# Antibody Fv replacements against an Actinomycetes carrier domain-containing protein

Target, a carrier domain-containing protein from Actinomycetes: MSSHDDIKKFAFEALGEMNYDTAGFDGETQLGAAGVDLESLALAELGVRVEERFGIRFSDDELDELATLTIDEFCAAVAGRLAAAATSA

Starting heavy (HC) and light (LC) chains, each numbered sequentially: VH: QVQLQQSGPRLVRPSQTLSLTCAISGDSISNRFSAWSWIRQSPSRGLEWLGRTLYQSRWVNDYAVSVKSRITVNPDTSRNQFTLQLNSVTPEDTALYYCARSNGELLAHLYDYWGQGTLVTVSS VL: QSALTQPASVSGSPGQSITISCTGTSSDSGYDDFITWYQQHPDKAPKVLLYYVSVRASGVSSRFSGSKSGNTASLTISGLQAEDQADYHCSSALSENTFVFGGGTKLTVL

Computed backbone of the complex, before any changes:
Amino acid sequence: MSSHDDIKKFAFEALGEMNYDTAGFDGETQLGAAGVDLESLALAELGVRVEERFGIRFSDDELDELATLTIDEFCAAVAGRLAAAATSA
Amino acid sequence: QVQLQQSGPRLVRPSQTLSLTCAISGDSISNRFSAWSWIRQSPSRGLEWLGRTLYQSRWVNDYAVSVKSRITVNPDTSRNQFTLQLNSVTPEDTALYYCARSNGELLAHLYDYWGQGTLVTVSS
Amino acid sequence: QSALTQPASVSGSPGQSITISCTGTSSDSGYDDFITWYQQHPDKAPKVLLYYVSVRASGVSSRFSGSKSGNTASLTISGLQAEDQADYHCSSALSENTFVFGGGTKLTVL
Repeated sequence: MSSHDDIKKFAFEALGEMNYDTAGFDGETQLGAAGVDLESLALAELGVRVEERFGIRFSDDELDELATLTIDEFCAAVAGRLAAAATSA
Repeated sequence: QVQLQQSGPRLVRPSQTLSLTCAISGDSISNRFSAWSWIRQSPSRGLEWLGRTLYQSRWVNDYAVSVKSRITVNPDTSRNQFTLQLNSVTPEDTALYYCARSNGELLAHLYDYWGQGTLVTVSS
Repeated sequence: QSALTQPASVSGSPGQSITISCTGTSSDSGYDDFITWYQQHPDKAPKVLLYYVSVRASGVSSRFSGSKSGNTASLTISGLQAEDQADYHCSSALSENTFVFGGGTKLTVL
């Protein structure tokens, strides 16, 4: 299964492909206005890319909640969703 | 910047209701991304999550099984605060009570802001 | 009744490394299978130290690290300092919407 590091690497790559300059970002950088400043459509796009890559699903409300997270928190939320899916069977 | 300020009585008699209030500044009680919890601490049981309230299209309450029959957590949007009501208390409910904020759905047990704590003694 | 078991106390000397365990049963090991660690100094509210087993909260020293093997999470403090003397708590989810803390561990720095 994917690790926090793998998820973080993917997130940085996705942000770069979405034309964000990631050079100054780290795990403490917020996704919302205090950090990356993703607009609603960009935030949804990042979420969808993660859902597709890792085979998880966020609700619309959870996708909106991502704006309140740092990059490390986002990756932990993804990893937690992966772990929950793996153990629910 | 987010601050949680607790108030309420520190002495409660057995069989009565314990009531505490947590006032919020720097965030809204109805912020759909936040959940508002009561957590208590005693020497015999350590930290114990009691319950929470959060707004997700409607007010939702979740309670620990151990207190579910006696607990109510109520939001007060007009005063931007929430309350704990614990009925039929016994001396085993003597504890230091905290309110705390977490995220609502993601990372829901990551409590980033805590009130100052209120030591409540249940005694005759 | 805690679903997470921690040792009641641990001790170490300055400069040493210590480890605090947090063990759940398989049915109680957590809904989302990861652990948050809190540090609590006397007369203070708990403060987040690590989340998702091993991710350090902002401003937390790299002397604090975490791992998990099976149903046991571990918090390791290297280069022990006097200010590390505190209570340490682990937490997890019991279900999608209910939560639990471990019994707590008092760390004494000798």

All structures and binding effects here were predicted by a model, and experiments might show otherwise.

## Trial 1: HC E105F + LC G30A

HC Glu105 lay against the similarly charged target Glu62, while LC Gly30 had no steady contact. With both replacements, the target was predicted to be held more tightly, and this became the working design.

HC Phe105 touched target Asp61, Glu62 and Glu65, with a backbone hydrogen bond to Glu65. LC Ala30 reached target Ala83, and LC Tyr52 hydrogen-bonded to target Ser3. Relief of charge repulsion probably helped, though neither replacement was tested alone.

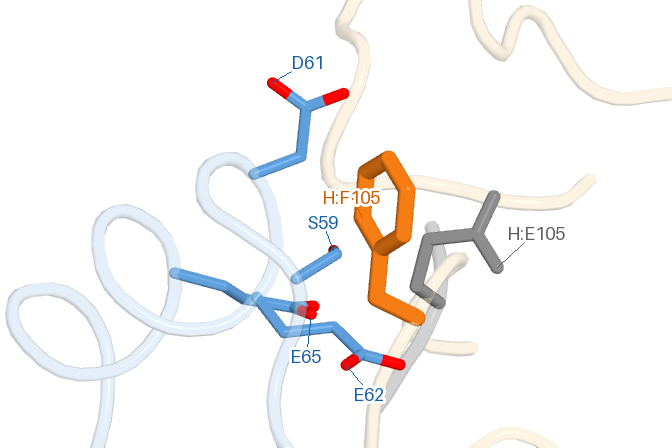
HC E105F, old side chain gray and new orange, beside target Asp61, Glu62 and Glu65 in blue. Throughout, dashed lines are the polar contacts of just the one model drawn; some don't hold up in repeat predictions, and the text doesn't count them.

## Trial 2: HC F33R

HC Phe33 rested on target Asp64, Glu65 and Thr68. Relative to the working design, arginine greatly weakened the predicted association.

The variant could not be placed reliably. Despite the nearby acids, positive charge apparently could not substitute for the ring's broad surface.

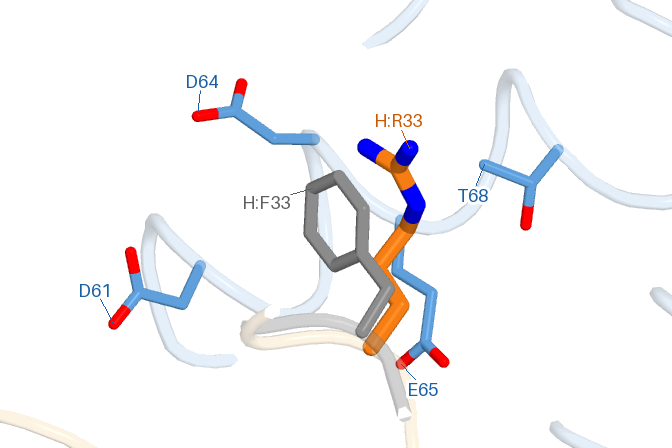
HC F33R overlaid on the earlier pose, near target Asp64, Glu65 and Thr68.

## Trial 3: HC R32H + HC F33H + LC Y31N

HC Arg32 formed salt bridges with target Asp61 and Asp64, HC Phe33 touched target Asp64, Glu65 and Thr68, and LC Tyr31 met target Ala83 and Thr87. With these replacements, the modelled antibody appeared to bind far less tightly.

No dependable pose emerged. Losing a charge and two large rings may have removed too much support.

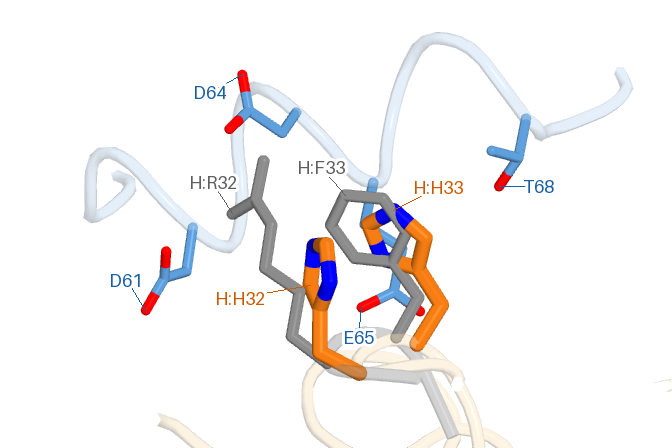
HC R32H + HC F33H near target Asp61, Asp64, Glu65 and Thr68.

## Trial 4: LC A30I + LC Y51H

LC Ala30 touched target Ala83. Framework residue LC Tyr51 lay against target Glu73 and Ala76, hydrogen-bonding to the Glu73 backbone. Predicted binding afterwards was far worse than the working design's.

The pose was uncertain, leaving crowding by isoleucine and lost tyrosine contacts as possible causes.

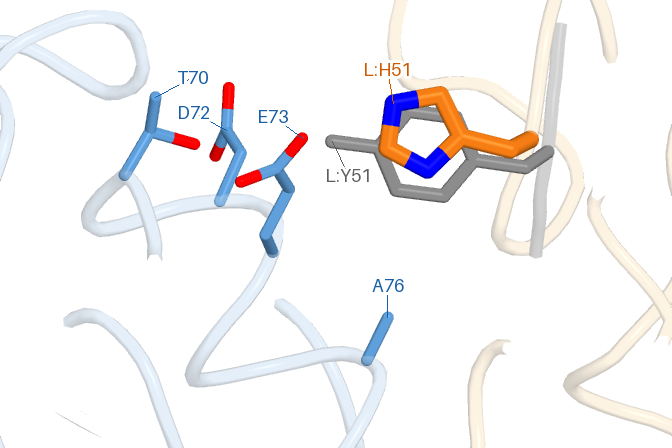
LC Y51H overlaid on the earlier pose, near target Glu73 and Ala76.

## Trial 5: LC S58R

LC Ser58, in CDR-L2, only grazed target Glu28. With arginine, the target was predicted to be held more tightly, and the replacement was kept.

LC Arg58 formed a salt bridge with target Glu73, touched Thr70 and hydrogen-bonded to the Thr68 backbone. The pose shifted: HC Arg32 lost its bridge to target Asp64, and HC Phe33 exchanged target Asp64 and Thr68 for Glu62. Arginine's reach and complementary charge likely outweighed those losses.

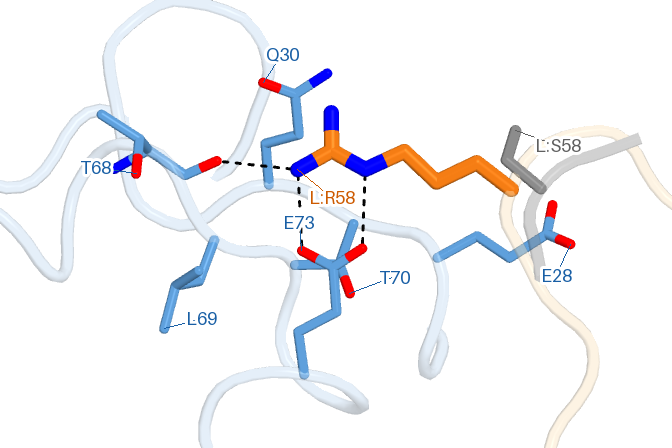
LC S58R near target Glu28, Thr68, Thr70 and Glu73.

## Trial 6: HC F105L + HC L107P + LC Y52I

HC Phe105 touched target Glu62, HC Leu107 brushed target Gly80, and LC Tyr52 met target His4 and Ala79. Together, the replacements strengthened the predicted association and were carried forward.

HC Leu105 contacted target Glu62 and Glu65, HC Pro107 met target Ala76, and LC Ile52 spanned target His4 and Ala76. LC Arg58 also settled against target Glu73. Compact nonpolar side chains may have fitted these helices better, though no single replacement could be credited.

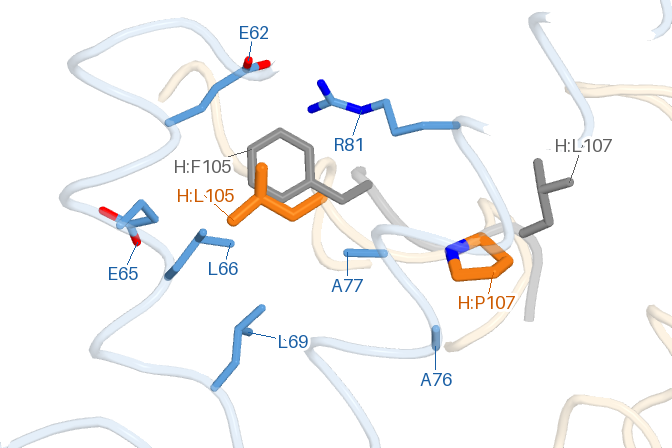
HC F105L + HC L107P near target Glu62, Glu65 and Ala76.

## Trial 7: LC F34Y + LC Y51I + LC V55Y

LC Phe34 covered target Ala79, Gly80 and Ala83, LC Tyr51 touched target Ala76, and LC Val55 met target His4 and Asp72. With these replacements, the modelled antibody appeared to bind much less tightly.

LC Tyr34 and Tyr55 hydrogen-bonded to the target backbone at Gly80 and His4, respectively. However, the pose moved, separating HC Leu106, HC Pro107 and LC Ala30 from target Glu73, Ala76 and Ala83, respectively. The new bonds probably could not repay the lost packing.

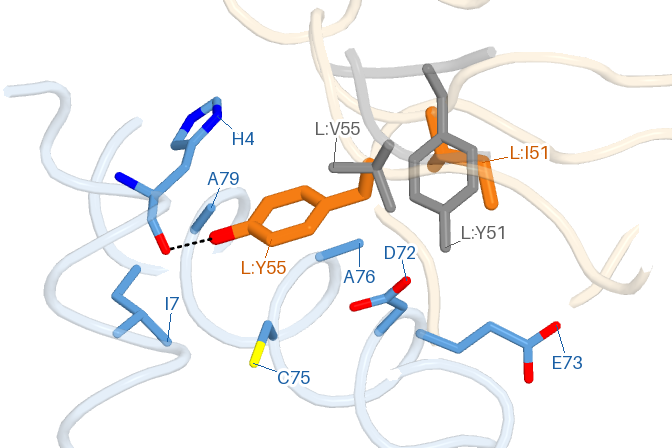
LC Y51I + LC V55Y near target His4, Asp72, Cys75 and Ala76.

## Trial 8: HC L105V + LC Y51N + LC R58H

HC Leu105 touched target Glu62 and Glu65, LC Tyr51 met target Ala76, and LC Arg58 engaged target Thr68, Thr70 and Glu73. Computed binding afterwards was far worse than the working design's.

No trustworthy pose was found. All three side chains became shorter, and mostly neutral histidine would probably have forfeited the salt bridge.

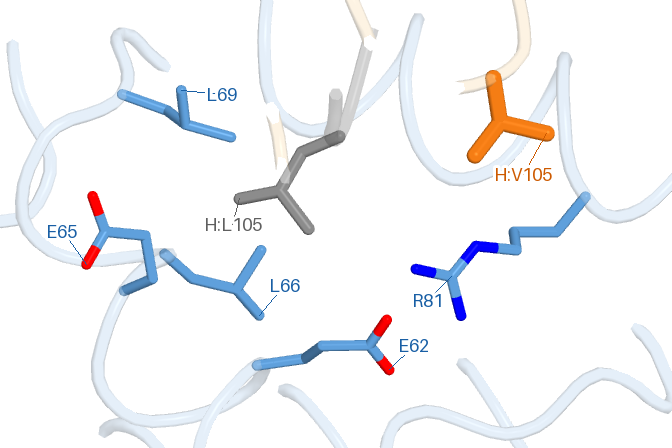
HC L105V overlaid on the earlier pose, near target Glu62 and Glu65.

## Trial 9: HC F33Y + HC L105N + LC D33Y

HC Phe33 and Leu105 shared target Glu62 and Glu65, with the ring also touching Asp61. LC Asp33 skimmed target Ser2 and Ser3. With these replacements, the target was predicted to be held far more weakly.

Placement was unreliable, so contacts offered no explanation. Polar asparagine may have been a poor substitute for leucine.

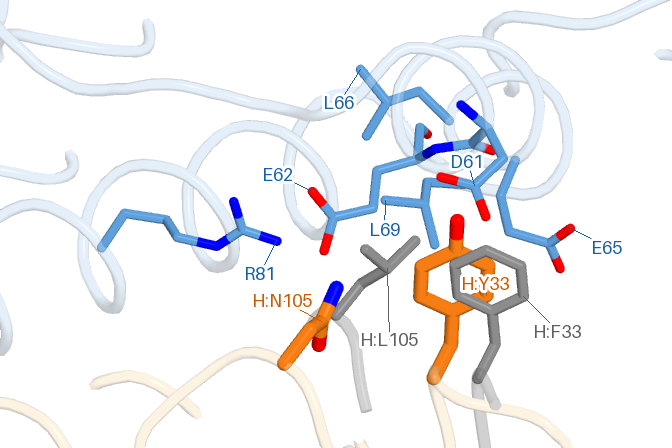
HC F33Y + HC L105N overlaid on the earlier pose, near target Asp61, Glu62 and Glu65.

## Trial 10: HC P107M + LC A30L

HC Pro107 sat against target Ala76, and LC Ala30 against target Ala83. Relative to the working design, the pair sharply weakened the predicted association.

HC Met107 reached target Glu73, while LC Leu30 had no steady partner. In a shifted pose, HC Arg32 and Phe33 regained target Asp64, but the ring left target Asp61 and Glu62, and HC Leu105 left target Glu65. Extra bulk plausibly displaced a close fit.

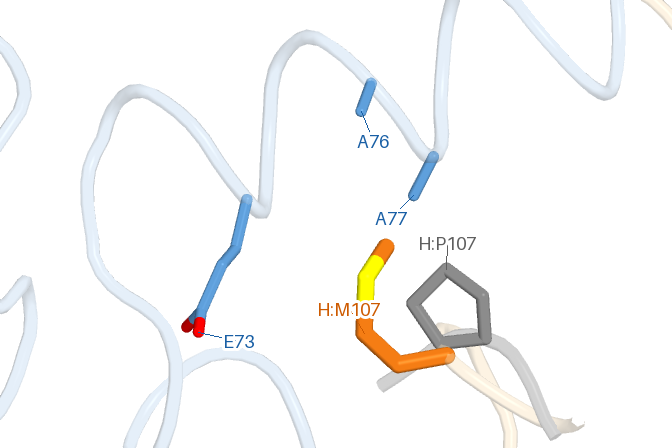
HC P107M near target Glu73 and Ala76, with the old binder overlaid on the new pose.

## Trial 11: HC F33Y + LC Y51W

HC Phe33 lay across target Asp61, Glu62 and Glu65, and LC Tyr51 touched target Ala76. With both enlarged, the modelled antibody appeared to bind far less tightly.

HC Tyr33 hydrogen-bonded to the target Asp61 backbone, and LC Trp51 moved onto target Asp72 and Glu73. CDR-H3 gained contacts, but LC Tyr31 lost target Thr87 and LC Arg58 lost packing against target Glu73. Tryptophan may have disturbed the LC fit, though its effect was not isolated.

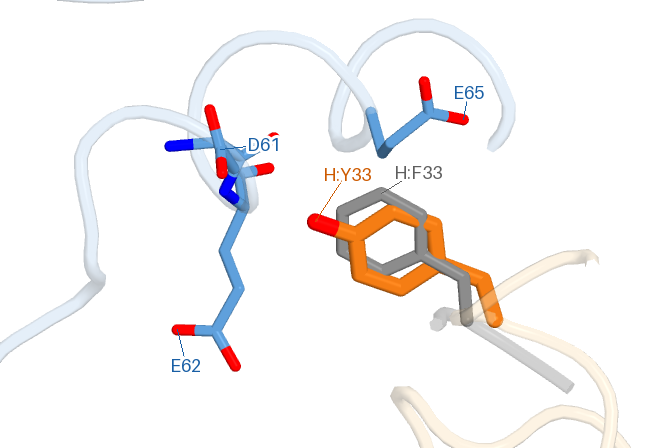
HC F33Y near target Asp61, Glu62 and Glu65.

## Trial 12: LC Y31V

LC Tyr31, in CDR-L1, touched target Ala83 and Thr87 and hydrogen-bonded to the Ala84 backbone. Predicted binding with valine was worse than the working design's.

LC Val31 made no lasting contact, and LC Ala30 lost target Ala83. Valine probably lacked both the reach and the hydroxyl to secure this helix end.

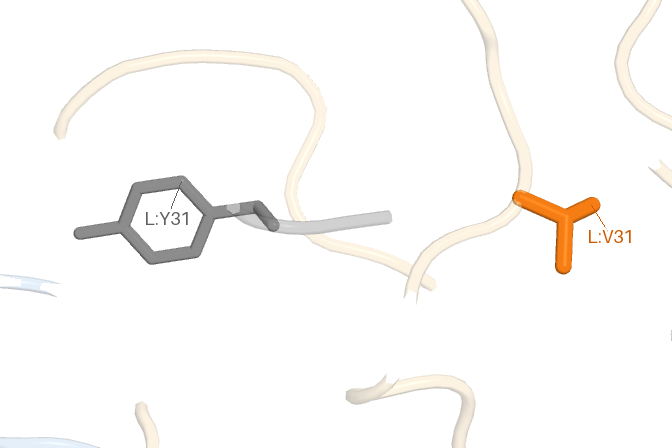
LC Y31V, with the old binder overlaid on the new pose and no target residue close enough to draw.

## Trial 13: HC L106R

HC Leu106, in CDR-H3, rested on target Glu73 and Ala77. With arginine, the target was predicted to be held much more weakly.

No credible pose resulted. The position seemed to need nonpolar packing more than a charge partner for target Glu73.

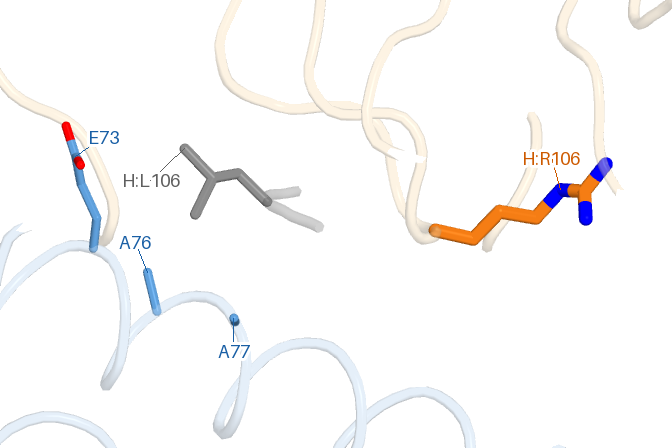
HC L106R overlaid on the earlier pose, near target Glu73, Ala76 and Ala77.

## Trial 14: LC D33Q

LC Asp33 scarcely reached target Ser2 and Ser3. Glutamine left the predicted association about the same and was not kept.

LC Gln33 hydrogen-bonded to target Ser3, but LC Ala30 lost target Ala83 and LC Tyr31 lost its bond to target Ala84. The gain and losses may have cancelled.

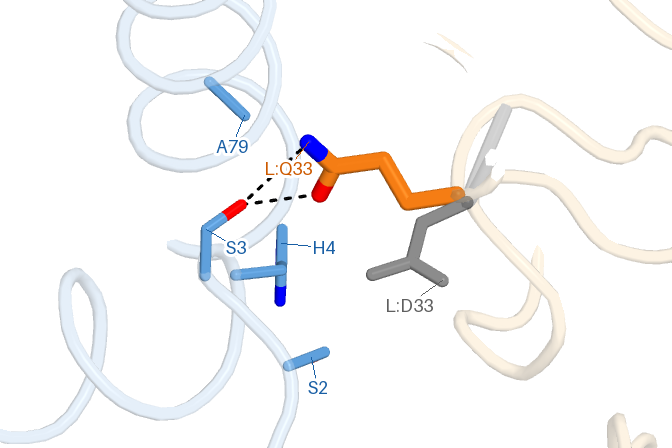
LC D33Q near target Ser2, Ser3 and His4.

## Trial 15: HC F33Y + LC Y31A

HC Phe33 covered target Asp61, Glu62 and Glu65, while LC Tyr31 engaged target Ala83, Ala84 and Thr87. With this pair, the modelled antibody appeared to bind less tightly.

HC Tyr33 kept its partners and added hydrogen bonds to the target Asp61 and Glu62 backbone. LC Ala31 made no steady contact, LC Ala30 lost target Ala83, and HC Leu106 lost target Ala77. As in trial 12, removing the LC tyrosine likely contributed.

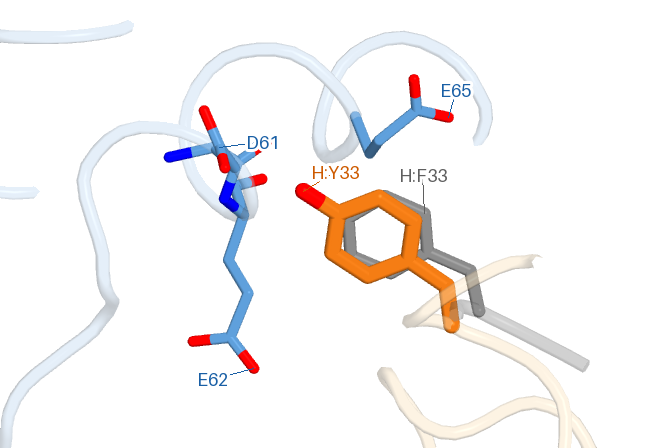
HC F33Y beside target Asp61, Glu62 and Glu65.

## Trial 16: HC L105Y + HC L106I

HC Leu105 touched target Glu62 and Glu65, and HC Leu106 touched target Glu73 and Ala77. Computed binding afterwards was worse than the working design's.

HC Tyr105 retained only target Glu62, and HC Ile106 only target Glu73, while HC Pro107 moved from target Ala76 to Gly80. Leucine's shape seemed to matter at one or both positions.

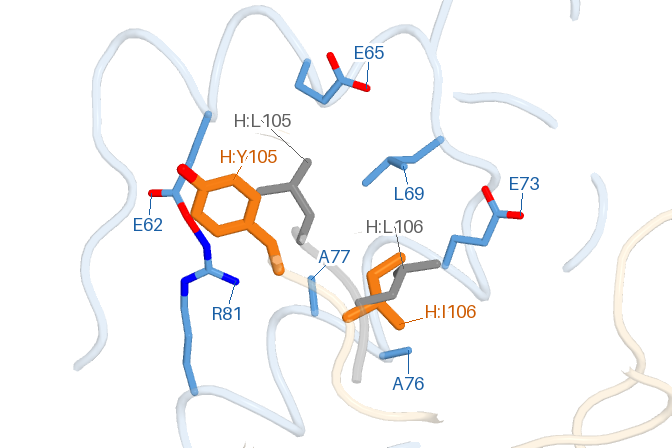
HC L105Y + HC L106I near target Glu62, Glu65, Glu73 and Ala77.

## Trial 17: LC I52T

LC Ile52 lay against target His4 and Ala76. With threonine, the target was predicted to be held more weakly.

LC Thr52 kept only target His4, and LC Tyr31 lost its bond to target Ala84. The smaller, more polar side chain probably covered target Ala76 poorly.

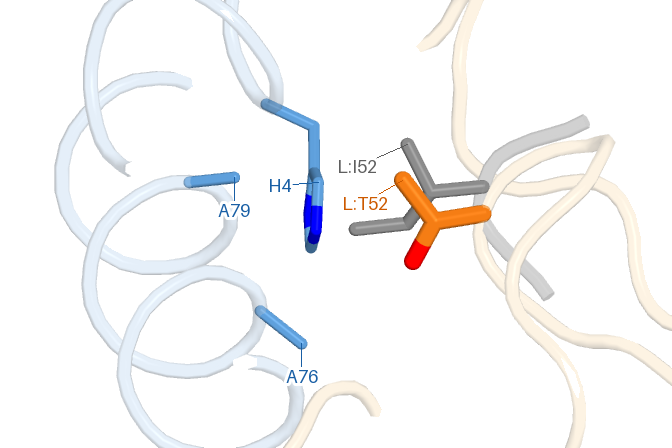
LC I52T near target His4, Ala76 and Ala79.

## HC E105L + HC L107P + LC G30A + LC Y52I + LC S58R

The best design came from trial 6 and incorporated trials 1 and 5. Its predicted binding was far better than the starting design's, with a confidently modelled interface.

Final sequences: VH: QVQLQQSGPRLVRPSQTLSLTCAISGDSISNRFSAWSWIRQSPSRGLEWLGRTLYQSRWVNDYAVSVKSRITVNPDTSRNQFTLQLNSVTPEDTALYYCARSNGLLPAHLYDYWGQGTLVTVSS VL: QSALTQPASVSGSPGQSITISCTGTSSDSAYDDFITWYQQHPDKAPKVLLYIVSVRARGVSSRFSGSKSGNTASLTISGLQAEDQADYHCSSALSENTFVFGGGTKLTVL

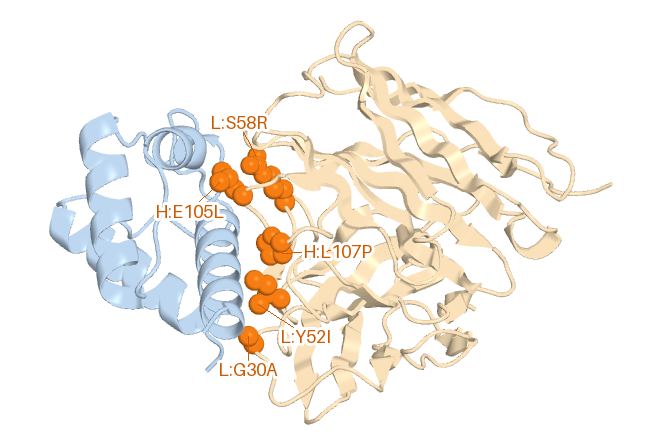
The final complex, target pale blue and binder pale orange, with changed side chains as orange spheres.

The predictions favored mostly nonpolar contacts, even beside acids, whose side chains also offer hydrocarbon surface. HC Phe33 and Leu105 covered target Glu62 and Glu65, while HC Leu106 met target Glu73 and Ala77. HC Pro107, LC Tyr51 and LC Ile52 gathered around target Ala76, with LC Val55 against target His4 and Asp72. Around target Ala83, the preferred set was small LC Ala30, aromatic LC Phe34 and hydrogen-bonding LC Tyr31. Positive charge suited particular sites: LC Arg58 opposite target Glu73, and HC Arg32 opposite target Asp61.

The predictions disfavored arginine at HC 33 or 106, a short side chain at LC 31 and threonine at LC 52. Less certainly, combined replacements argued against an acid at HC 105, bulk at HC 107 or LC 30, and changing LC Tyr51. Extra hydrogen bonds alone did not make up for lost packing.